Side-chain requirements for a minibinder against a protein encoded by RGI00923

A protein surface that mixes hydrocarbon with charge poses a problem of compromise: a binder must cover the nonpolar side chains without stripping water from polar groups that it cannot partner. The site considered here was of this kind, a largely helical surface with aromatic, aliphatic and charged residues lying near short stretches of strand. It belonged to a bacterial protein, possibly a single domain, from uncultured bacterium extrachromosomal DNA RGI00923.

Target sequence: MIFLYYLSHEIYVNTQNSILCDKIYYLNKIMNGVDLFYAIELPQKFGAEHPLGSVMGRAKYSEGFFFYQGCTVGGTVGKNAKIYYPVLGENVQMFANSSILGRCKVGDNVKIGAGALVKNEDIPSDSIVFGQSPNLIIKHIK

The starting design was a helical minibinder of 63 residues: MLDKILSRVLERFENSWGSAESEQANPDIVYAIAGEIKPGVKFKDLSLEEKKEVVRRLLKKLQ

Computed backbone of the complex, before any changes:
């Protein structure tokens, strides 16, 4: 999964060969069940465990990003049809079936608990998050 | 140009968390192709040139 993303991304940024990049992106989607488009900017240090069903969409990702199965990062439509995208700090971990959608400023060292939905809410650094927006339970962990 | 791209990709992968993980936890087709080149040897244990050959075979399969 990670290798195919790096391969497609490096080909994309160095050659703009979208046909080959599309084939690698589709191969990753078919074989590994992940949606990691080659134009997104994933950090040098990122990882996953059993990442089936995950979609890493347009967002700002930072070092130490980690995710499990069924996770989603992506934009939401806001005021005046403007699309808002998440901004993730360092060492963000997304546990199984969690989501970060839209206008979210997520701090450093944040754990998004399994099944949690963070939508259009900011999360302070050093937190673990449970529940669903707007009724999140946010606990300090450092 | 291709050789430089492959070197770059391999460098990024070697410095990622994915290179240290179990192949079962983070499957990738390059692991299967590695087994075709050197049966019983994991991708991480291949030489740089052998790793590049794995990627060349993958790209050839896509063309």
């Amino acid at each position: 999964m990670i290798f195919l993303y790096y391969l497609s991304h490096e080909i994309y940024v160095n050659t703009q060969n979208s046909i080959l990049c599309d084939k690698i992106y589709y191969l990753n989607k078919i074989m590994n069940g992940v949606d990691l488009f080659y134009a997104i900017e994933l950090p040098q240090k990122f990882g996953a465990e059993h990442p089936l069903g995950s979609v890493m969409g347009r967002a700002k990702y930072s070092e130490g990003f980690f995710f499990y199965q069924g996770c989603t990062v992506g934009g939401t439509v806001g005021k005046n049809a403007k699309i808002y995208y998440p901004v993730l700090g360092e060492n963000v971990q997304m546990f199984a079936n969690s989501s970060i959608l839209g206008r979210c400023k997520v701090g450093d060292n944040v754990k998004i608990g399994a099944g949690a939905l963070v939508k259009n809410e900011d999360i302070p650094s050093d937190s673990i998050v449970f529940g669903q927006s707007p009724n999140l339970i946010i606990k300090h962990i450092k | 140009m291709l050789d430089k791209i492959l070197s770059r990709v391999l460098e990024r992968f070697e410095n990622s968390w994915g290179s240290a993980e179990s192949e079962q936890a983070n499957p990738d087709i390059v692991y299967a192709i590695a087994g075709e080149i050197k049966p019983g040897v994991k991708f991480k244990d291949l030489s740089l040139e052998e790793k590049k050959e794995v990627v060349r075979r993958l790209l050839k399969k896509l063309q």

Binding was never measured, and every structure and outcome described here was computed. Each variant was built on the best design up to that point, called the current lead, and compared with it. Replacements always refer to the binder, and target residues are identified as such.

1. The first variant was Arg8→Lys/Gly18→Val/Ala25→Ile. Arg8, in helix 1, had formed a salt bridge with target Glu10, the loop residue Gly18 had grazed target Ile2 and Phe46, and Ala25, in helix 2, had shared a backbone hydrogen bond with target His50. With these replacements present, the binder's hold was predicted to stay about the same. Lys8 lay against Glu10 without the salt bridge, Val18 remained peripheral, and Ile25 rested on target Glu49 and His50. Gains and losses may have cancelled, and the starting design was retained.

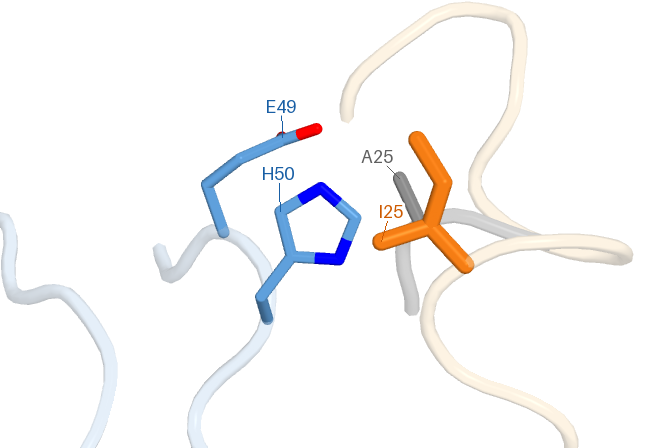
Ala25→Ile beside target Glu49 and His50, with the old side chain in gray, the new one in orange and target residues in blue. These views use one predicted model apiece and draw its polar contacts as dashes; the discussion ignores those that don't recur across predictions.

2. In Arg12→Leu/Val55→Thr/Leu62→Val, the outgoing arginine of helix 1 had touched target Tyr6, paired with Glu10 and hydrogen-bonded to Gln44. In helix 3, Val55 had covered target Phe3 and Leu7, and the backbone of Leu62 had bonded to target Lys23. Predicted binding was improved, and this variant became the current lead. Leu12 kept the arginine's neighbours without its polar bonds, Thr55 kept those of the valine, and Val62 packed against Lys23. Binder Phe13 also reached target Ile2, and binder Leu59 reached target Leu7. Better nonpolar packing may have outweighed the lost polar bonds, although no single replacement could be credited.

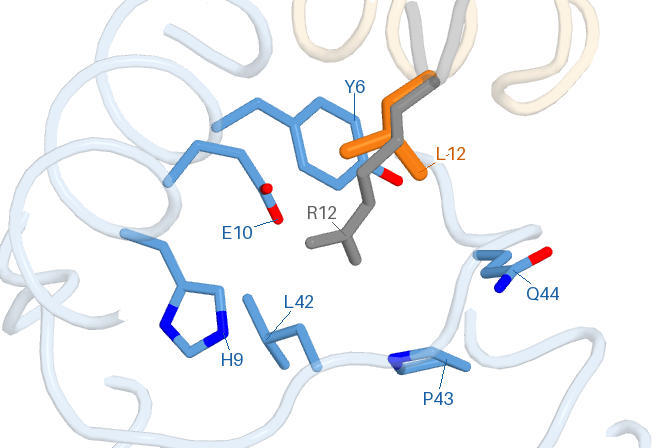
Arg12→Leu among target Tyr6, Glu10 and Gln44.

3. Asn15→Asp/Ala25→His/Leu59→Val altered an asparagine at the fringe of target Gln44 and Lys45, the alanine bonded to target His50, and a helix 3 leucine lying on target Leu7 and Leu20. The prediction flagged a fall in affinity, and the variant was set aside. Asp15 stayed marginal, His25 found no lasting partner, and Val59 kept the leucine's neighbours. The lost backbone bond or a looser fit of the shorter valine could have been responsible.

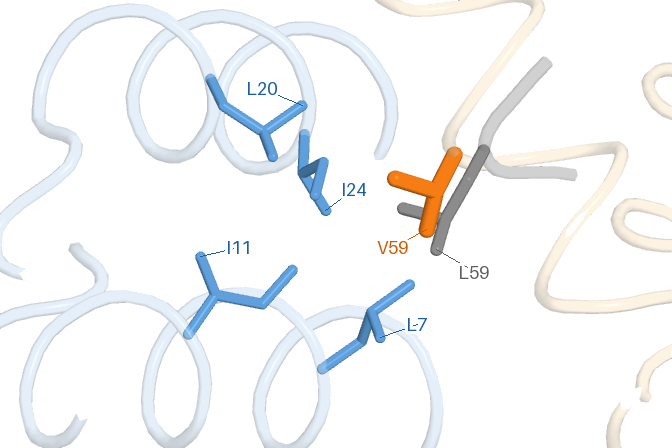
Leu59→Val near target Leu7, Ile11, Leu20 and Ile24.

4. Before Ile5→Leu/Phe13→Ala/Gln63→Tyr, Ile5 in helix 1 had touched target Glu10 and Asn14, Phe13 had met target Ile2 and Phe3, and the terminal Gln63 had rested on target Leu20. The computed effect was much weaker binding, so the current lead stood. Leu5 exchanged Asn14 for target Ile11, Ala13 reached only Phe3, and the Tyr63 backbone bonded to target Lys23. Removal of the aromatic ring plausibly left a nonpolar patch underfilled.

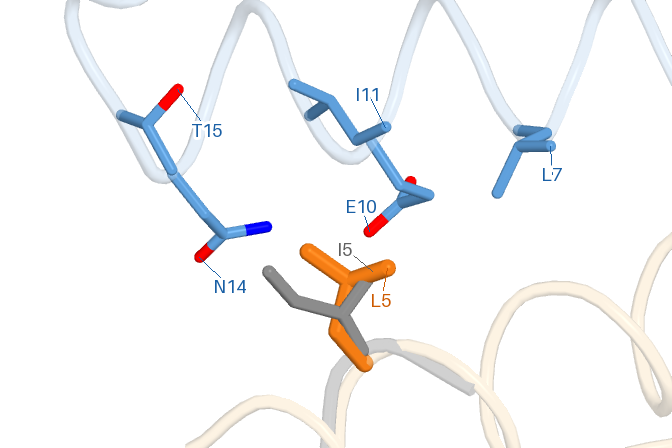
Ile5→Leu beside target Glu10, Ile11 and Asn14.

5. Phe13→Thr/Trp17→Met/Leu59→Trp changed the ring on target Ile2 and Phe3, the leucine on target Leu7 and Leu20, and a loop tryptophan that had spread across target Lys45, Phe46, Gly47, Gly64 and Phe66. Against the target, this made for a far worse predicted binder, which was discarded. Met17 had no stable contact, Thr13 retained only Phe3, and Trp59 lay on target Ile11 and Leu20. A flexible methionine probably could not stand in for the broad indole against the strands, though the other replacements may have contributed.

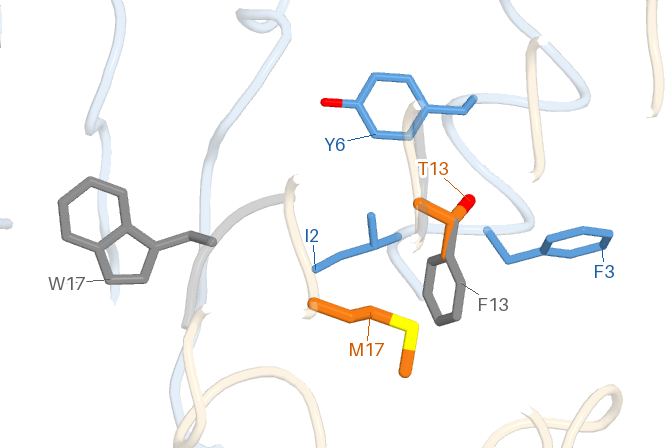
Trp17→Met and Phe13→Thr with target Ile2, Phe3 and Tyr6, the old binder laid onto the new pose.

6. Leu12→Arg/Ile29→Gln/Val62→Leu restored two starting residues and altered helix 2. Leu12 had touched target Tyr6, Glu10 and Gln44, Ile29 target Met31, and Val62 target Lys23. The computed call was that binding stayed roughly flat, and the current lead was kept. Arg12 recovered its salt bridge and a hydrogen bond to Gln44, Gln29 still met Met31, and Leu62 reached target Leu27. Positions 12 and 62 thus seemed to accept either residue, which hinted at a role for Thr55 in the earlier gain without establishing one.

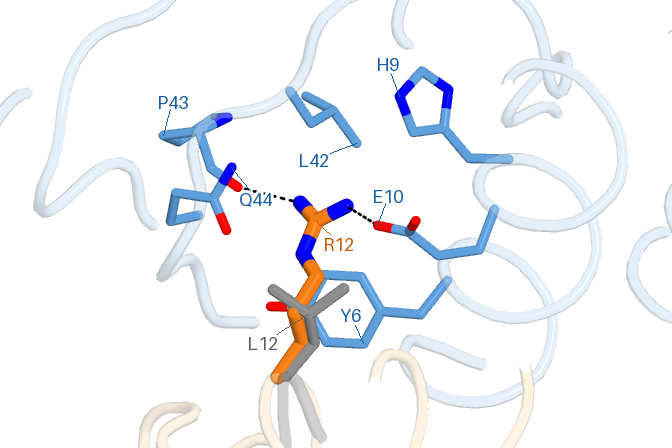
Leu12→Arg among target Tyr6, Glu10 and Gln44.

7. Met1→Ser/Pro27→Ala/Val62→Leu replaced a methionine that had skimmed target Asn14 and Thr15, a helix 2 proline with a backbone bond to target Met1, and the valine on target Lys23. Provided all three were present, the modelled grip was about as firm as before, and none was adopted. Ser1 was free of the target, Ala27 made only glancing contact, and Leu62 extended to target Ile24 and Leu27. The binder's first residue and its proline both appeared dispensable.

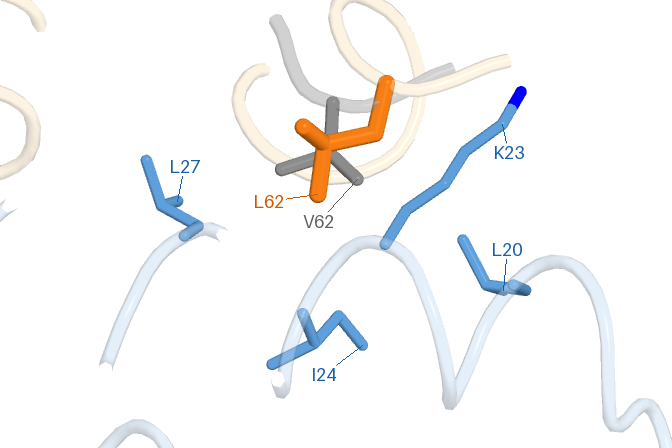
Val62→Leu near target Leu20, Lys23, Ile24 and Leu27.

8. In Leu12→Ala/Phe13→Ile/Gln63→Ala, the leucine had spanned target Tyr6, Glu10 and Gln44, the phenylalanine target Ile2 and Phe3, and the glutamine had touched target Leu20. Binding was predicted to be impaired, and the variant was dropped. Ala12 retained only Tyr6 and Ile13 only Phe3, while Ala63 bonded to target Lys23 through its backbone. The smaller side chains presumably left helix 1 covering too little surface.

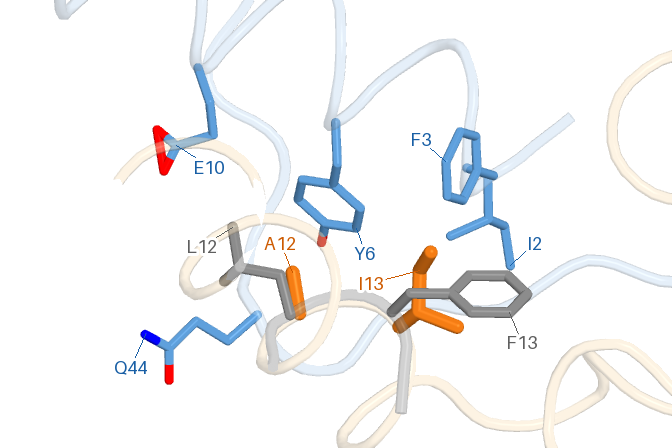
Leu12→Ala and Phe13→Ile facing target Ile2, Phe3, Tyr6, Glu10 and Gln44.

9. Pro27→Leu/Glu36→Gln/Leu58→Phe involved the proline bonded to target Met1, a loop glutamate with no steady partner on the target, and a helix 3 leucine on target Phe3, Leu4 and Leu7. Computed affinity registered a rise, and the variant became the current lead. The binder's new Leu27 packed against target Phe3, Phe58 covered target Leu4, Leu7 and Leu27, and Gln36 remained unengaged. Binder Glu23, in helix 2, now lay against target Met1 and Ile2 and hydrogen-bonded to the backbone there. Fuller nonpolar packing and a reseated helix 2 were both plausible causes.

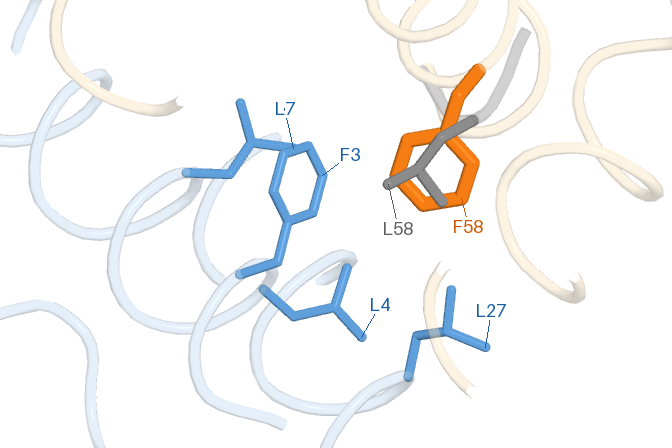
Leu58→Phe among target Phe3, Leu4, Leu7 and Leu27.

10. Before Asn26→Arg/Ile29→Val/Val62→Gly, Asn26 in helix 2 had hydrogen-bonded to target Asn32 and the backbone of target Met1. Ile29 had touched target Met31, and Val62 target Leu20 and Lys23. The expected effect was far weaker binding, and the current lead remained. Arg26 kept the bond to Asn32 but lost that to Met1, Val29 still touched Met31, and Gly62 offered only a backbone bond to Lys23. The missing bond may have mattered, as may glycine's lack of a side chain and its poor support of helices.

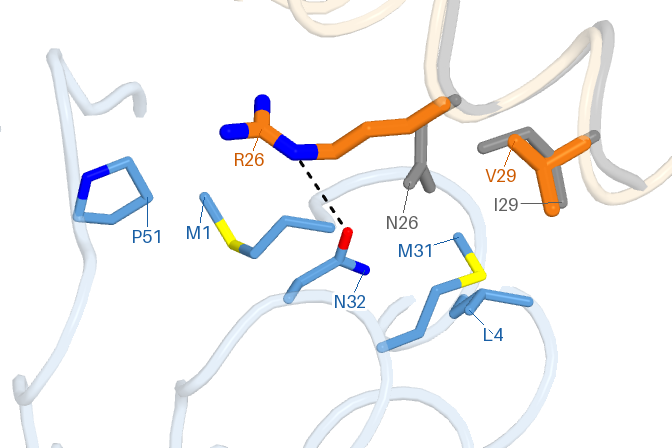
Asn26→Arg and Ile29→Val near target Met1, Met31 and Asn32.

11. Asn26→Trp/Val30→Met/Val62→Tyr again changed the asparagine bridging target Met1 and Asn32 and the valine on target Leu20 and Lys23, along with Val30, which had brushed target Phe3 and Leu4. In the model this made for a worse binder, and it was not kept. Trp26 lay on Phe3 and Leu4 without hydrogen bonds, Met30 made no lasting contact, and Tyr62 reached target Leu27. Binder Leu27 also left target Phe3, suggesting that the added bulk displaced existing packing.

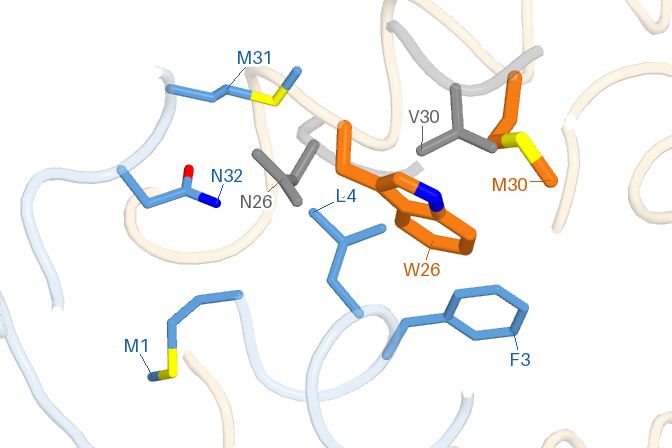
Asn26→Trp and Val30→Met beside target Met1, Phe3, Leu4 and Asn32.

12. Glu23→Met/Ile29→Met/Val62→Glu replaced the glutamate bonded to the backbone of target Met1 and Ile2, the isoleucine on target Met31, and the valine on target Leu20 and Lys23. The call was that predicted binding went sharply down, leaving the current lead in place. Met23 scarcely reached Ile2, Met29 disengaged, and Glu62 made a backbone bond but no salt bridge to Lys23. Methionine could not reproduce the carboxylate's hydrogen bonds, which probably compounded the loss of packing.

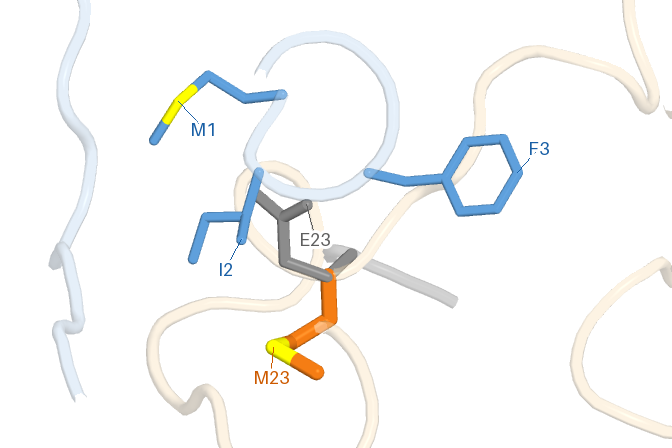
Glu23→Met beside target Met1, Ile2 and Phe3.

13. Phe13→Leu/Glu23→Lys/Leu27→Lys centred on the start of the target chain, where the phenylalanine had touched Ile2 and Phe3, the glutamate Met1 and Ile2, and the leucine Phe3. With these replacements, the binder's hold was expected to loosen greatly, and they were rejected. Leu13 kept both neighbours, but binder Lys23 lost the hydrogen bonds and Lys27 had no stable contact. Positive charges were likely ill suited to the backbone amides and nonpolar side chains of the target's amino terminus.

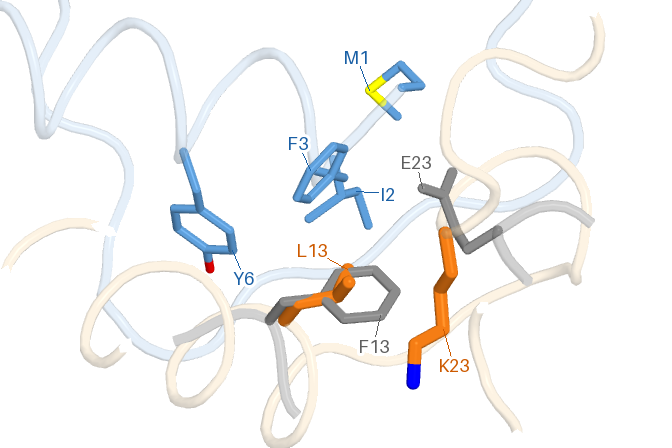
Phe13→Leu and Glu23→Lys near target Met1, Ile2, Phe3 and Tyr6.

14. In Phe13→Leu/Phe58→Tyr/Val62→Lys, Phe13 had lain on target Ile2 and Phe3, Phe58 on target Leu4, Leu7 and Leu27, and Val62 on target Leu20 and Lys23. Predicted binding was severely impaired, and the variant was abandoned. The binder could not be placed reliably, so no contacts were available to explain the result. A hydroxyl buried among leucines and repulsion from target Lys23 remained conjectures.

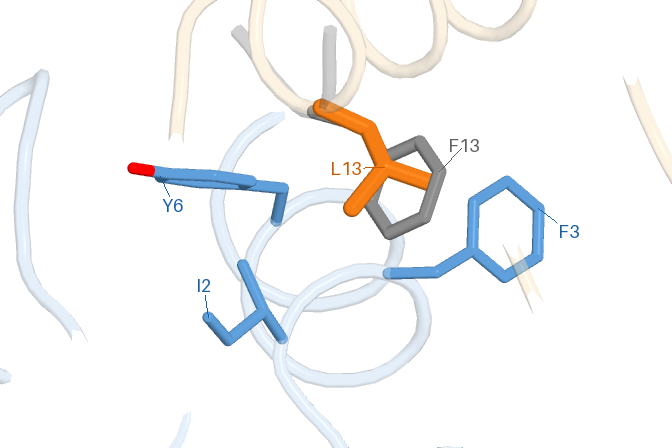
Phe13→Leu with target Ile2, Phe3 and Tyr6.

15. Arg8→Thr/Val9→Leu/Glu23→Asp altered the arginine on target Glu10, a helix 1 valine seated among target Phe3, Tyr6, Leu7 and Glu10, and the glutamate bonded to target Met1 and Ile2. The prediction flagged a large drop in affinity, and the current lead stood. Thr8 still touched Glu10, Leu9 no longer did, and Asp23 lost steady contact altogether. Charge alone therefore seemed insufficient at position 23 without the reach of glutamate, although leucine may also have crowded the valine's niche.

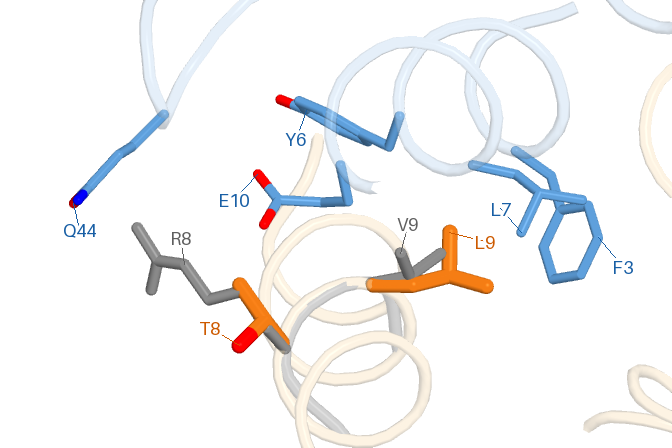
Val9→Leu and Arg8→Thr facing target Phe3, Tyr6, Leu7 and Glu10.

16. Tyr31→Leu/Ile37→Leu/Gly40→Asp changed one residue in helix 2 and two in the following loop, none in steady contact with the target. The computed effect was stronger binding, and the variant became the current lead. The new residues were equally unengaged, but binder Phe43 now packed against target Phe3. The contacts offered little further explanation; the replacements may have acted through the binder's own fold, settling the loop that carried Phe43.

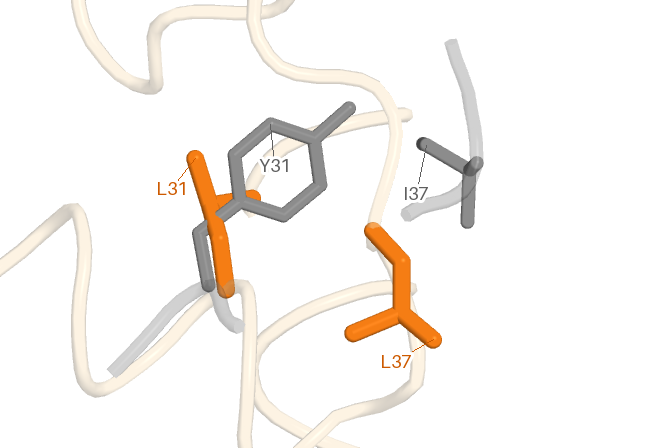
Tyr31→Leu and Ile37→Leu, with no target residue close enough to be drawn.

17. Before Ile5→Asn/Val9→Ile/Leu27→Phe, the isoleucine had touched target Glu10, Ile11 and Asn14, the valine target Phe3, Tyr6, Leu7 and Glu10, and the leucine target Phe3. The combination made for a much poorer predicted binder and was not carried forward. Asn5 retained only Glu10, whereas Ile9 kept the valine's neighbours and Phe27 added target Leu4. Binder Arg8 and Leu12 withdrew from target Glu10, and binder Asn26 lost its bond to target Met1. Reduced nonpolar cover at position 5 and extra bulk elsewhere may have unsettled the fit.

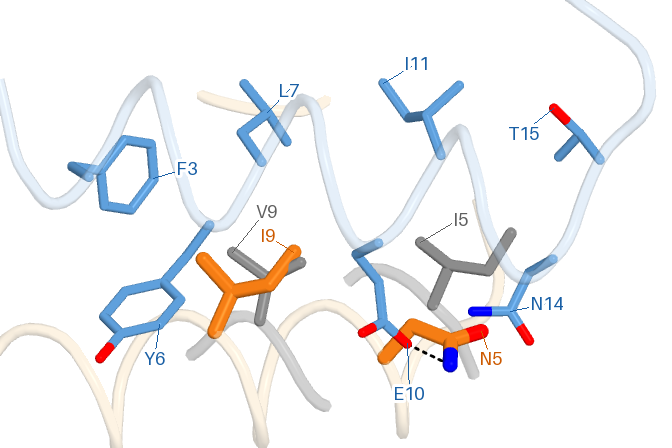
Val9→Ile and Ile5→Asn along target Phe3, Tyr6, Leu7, Glu10, Ile11 and Asn14.

18. Ile5→His/Asn15→Trp/Leu59→Phe introduced rings where the isoleucine had met target Glu10, Ile11 and Asn14, the asparagine had grazed target Gln44 and Lys45, and the leucine had covered target Leu7, Ile11 and Leu20. The computed verdict was that binding fell steeply, so the current lead was retained. No trustworthy arrangement of the complex emerged. Crowding around target Ile11 was conceivable, but could not be checked against contacts.

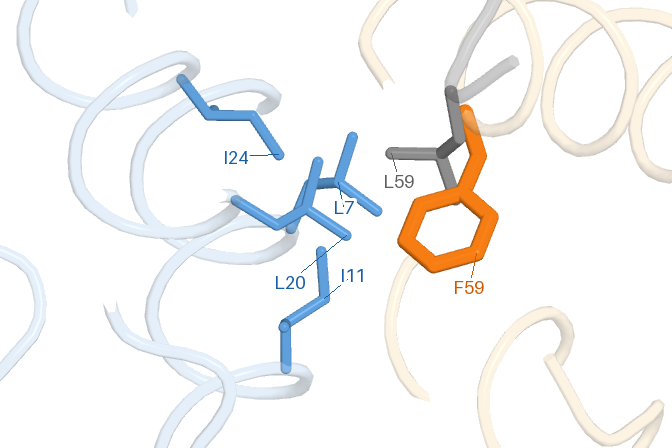
Leu59→Phe with target Leu7, Ile11, Leu20 and Ile24.

19. Ile5→Phe/Val9→Ile/Leu12→His lay wholly in helix 1, where all three outgoing residues had touched target Glu10. Ile5 had also met target Ile11 and Asn14, Val9 target Phe3, Tyr6 and Leu7, and Leu12 target Tyr6. With these replacements present, the hold was predicted to slacken greatly, and the variant was set aside. Phe5 retained only Asn14, Ile9 lost Tyr6, and His12 kept Tyr6 alone. Binder Phe43 and Thr55 also lost contacts, suggesting that the larger side chains disturbed packing beyond their own helix.

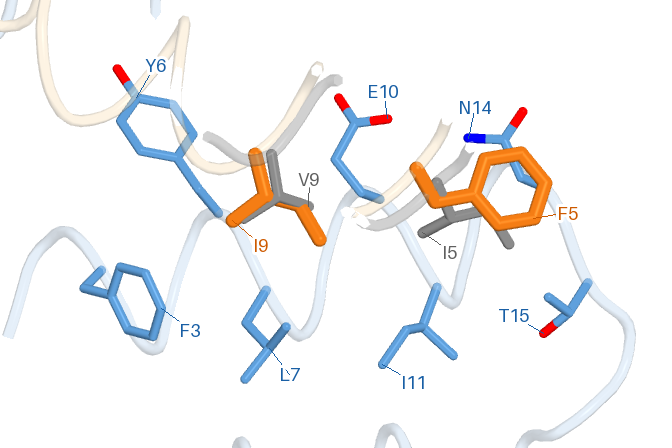
Val9→Ile and Ile5→Phe along target Phe3, Tyr6, Leu7, Glu10, Ile11 and Asn14.

The best design was variant 16, which combined Arg12→Leu/Val55→Thr/Leu62→Val, Pro27→Leu/Glu36→Gln/Leu58→Phe and Tyr31→Leu/Ile37→Leu/Gly40→Asp. It was predicted to bind far better than the starting design, and its interface was modelled with confidence.

Final sequence: MLDKILSRVLELFENSWGSAESEQANLDIVLAIAGQLKPDVKFKDLSLEEKKEVTRRFLKKVQ

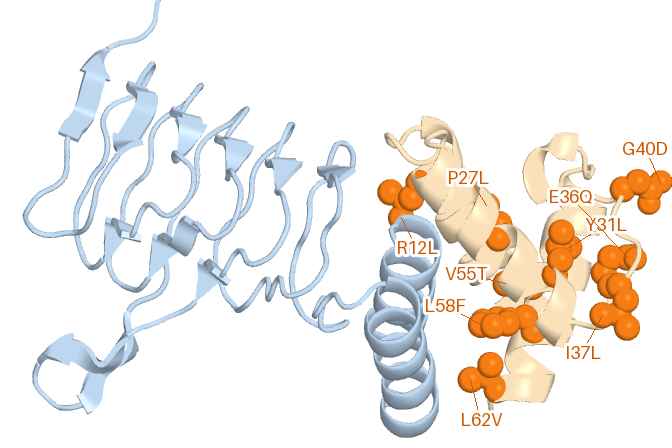
The whole final complex, with the target in pale blue, the binder in pale orange and side chains that differ from the start as orange spheres.

Because replacements always came in groups, preferences at single positions remained inferences. The predictions favored close nonpolar packing around target Phe3 and Leu7, supplied by binder Val9, Phe13, Leu27, Phe43, Phe58 and Leu59 alongside the small Thr55. Binder Ile5 extended this cover along the target helix, and Trp17 laid a broad ring against target Phe46 and Phe66. At the target's amino terminus, the favored partners were the hydrogen-bonding side chains of binder Glu23 and Asn26. Position 12 accepted leucine or arginine, position 62 accepted valine or leucine, and changes outside the interface could also help.

The predictions disfavored variants that enlarged Val9, put rings or polar groups at position 5, changed the size of Leu59, or removed the rings of Phe13 and Trp17. The same held for shortening, neutralizing or reversing the charge of Glu23, enlarging Asn26, and placing glycine, tyrosine or a charge at position 62. Overall, they favored nonpolar side chains matched in size to the target's helical surface, bordered by polar groups long enough to reach its backbone.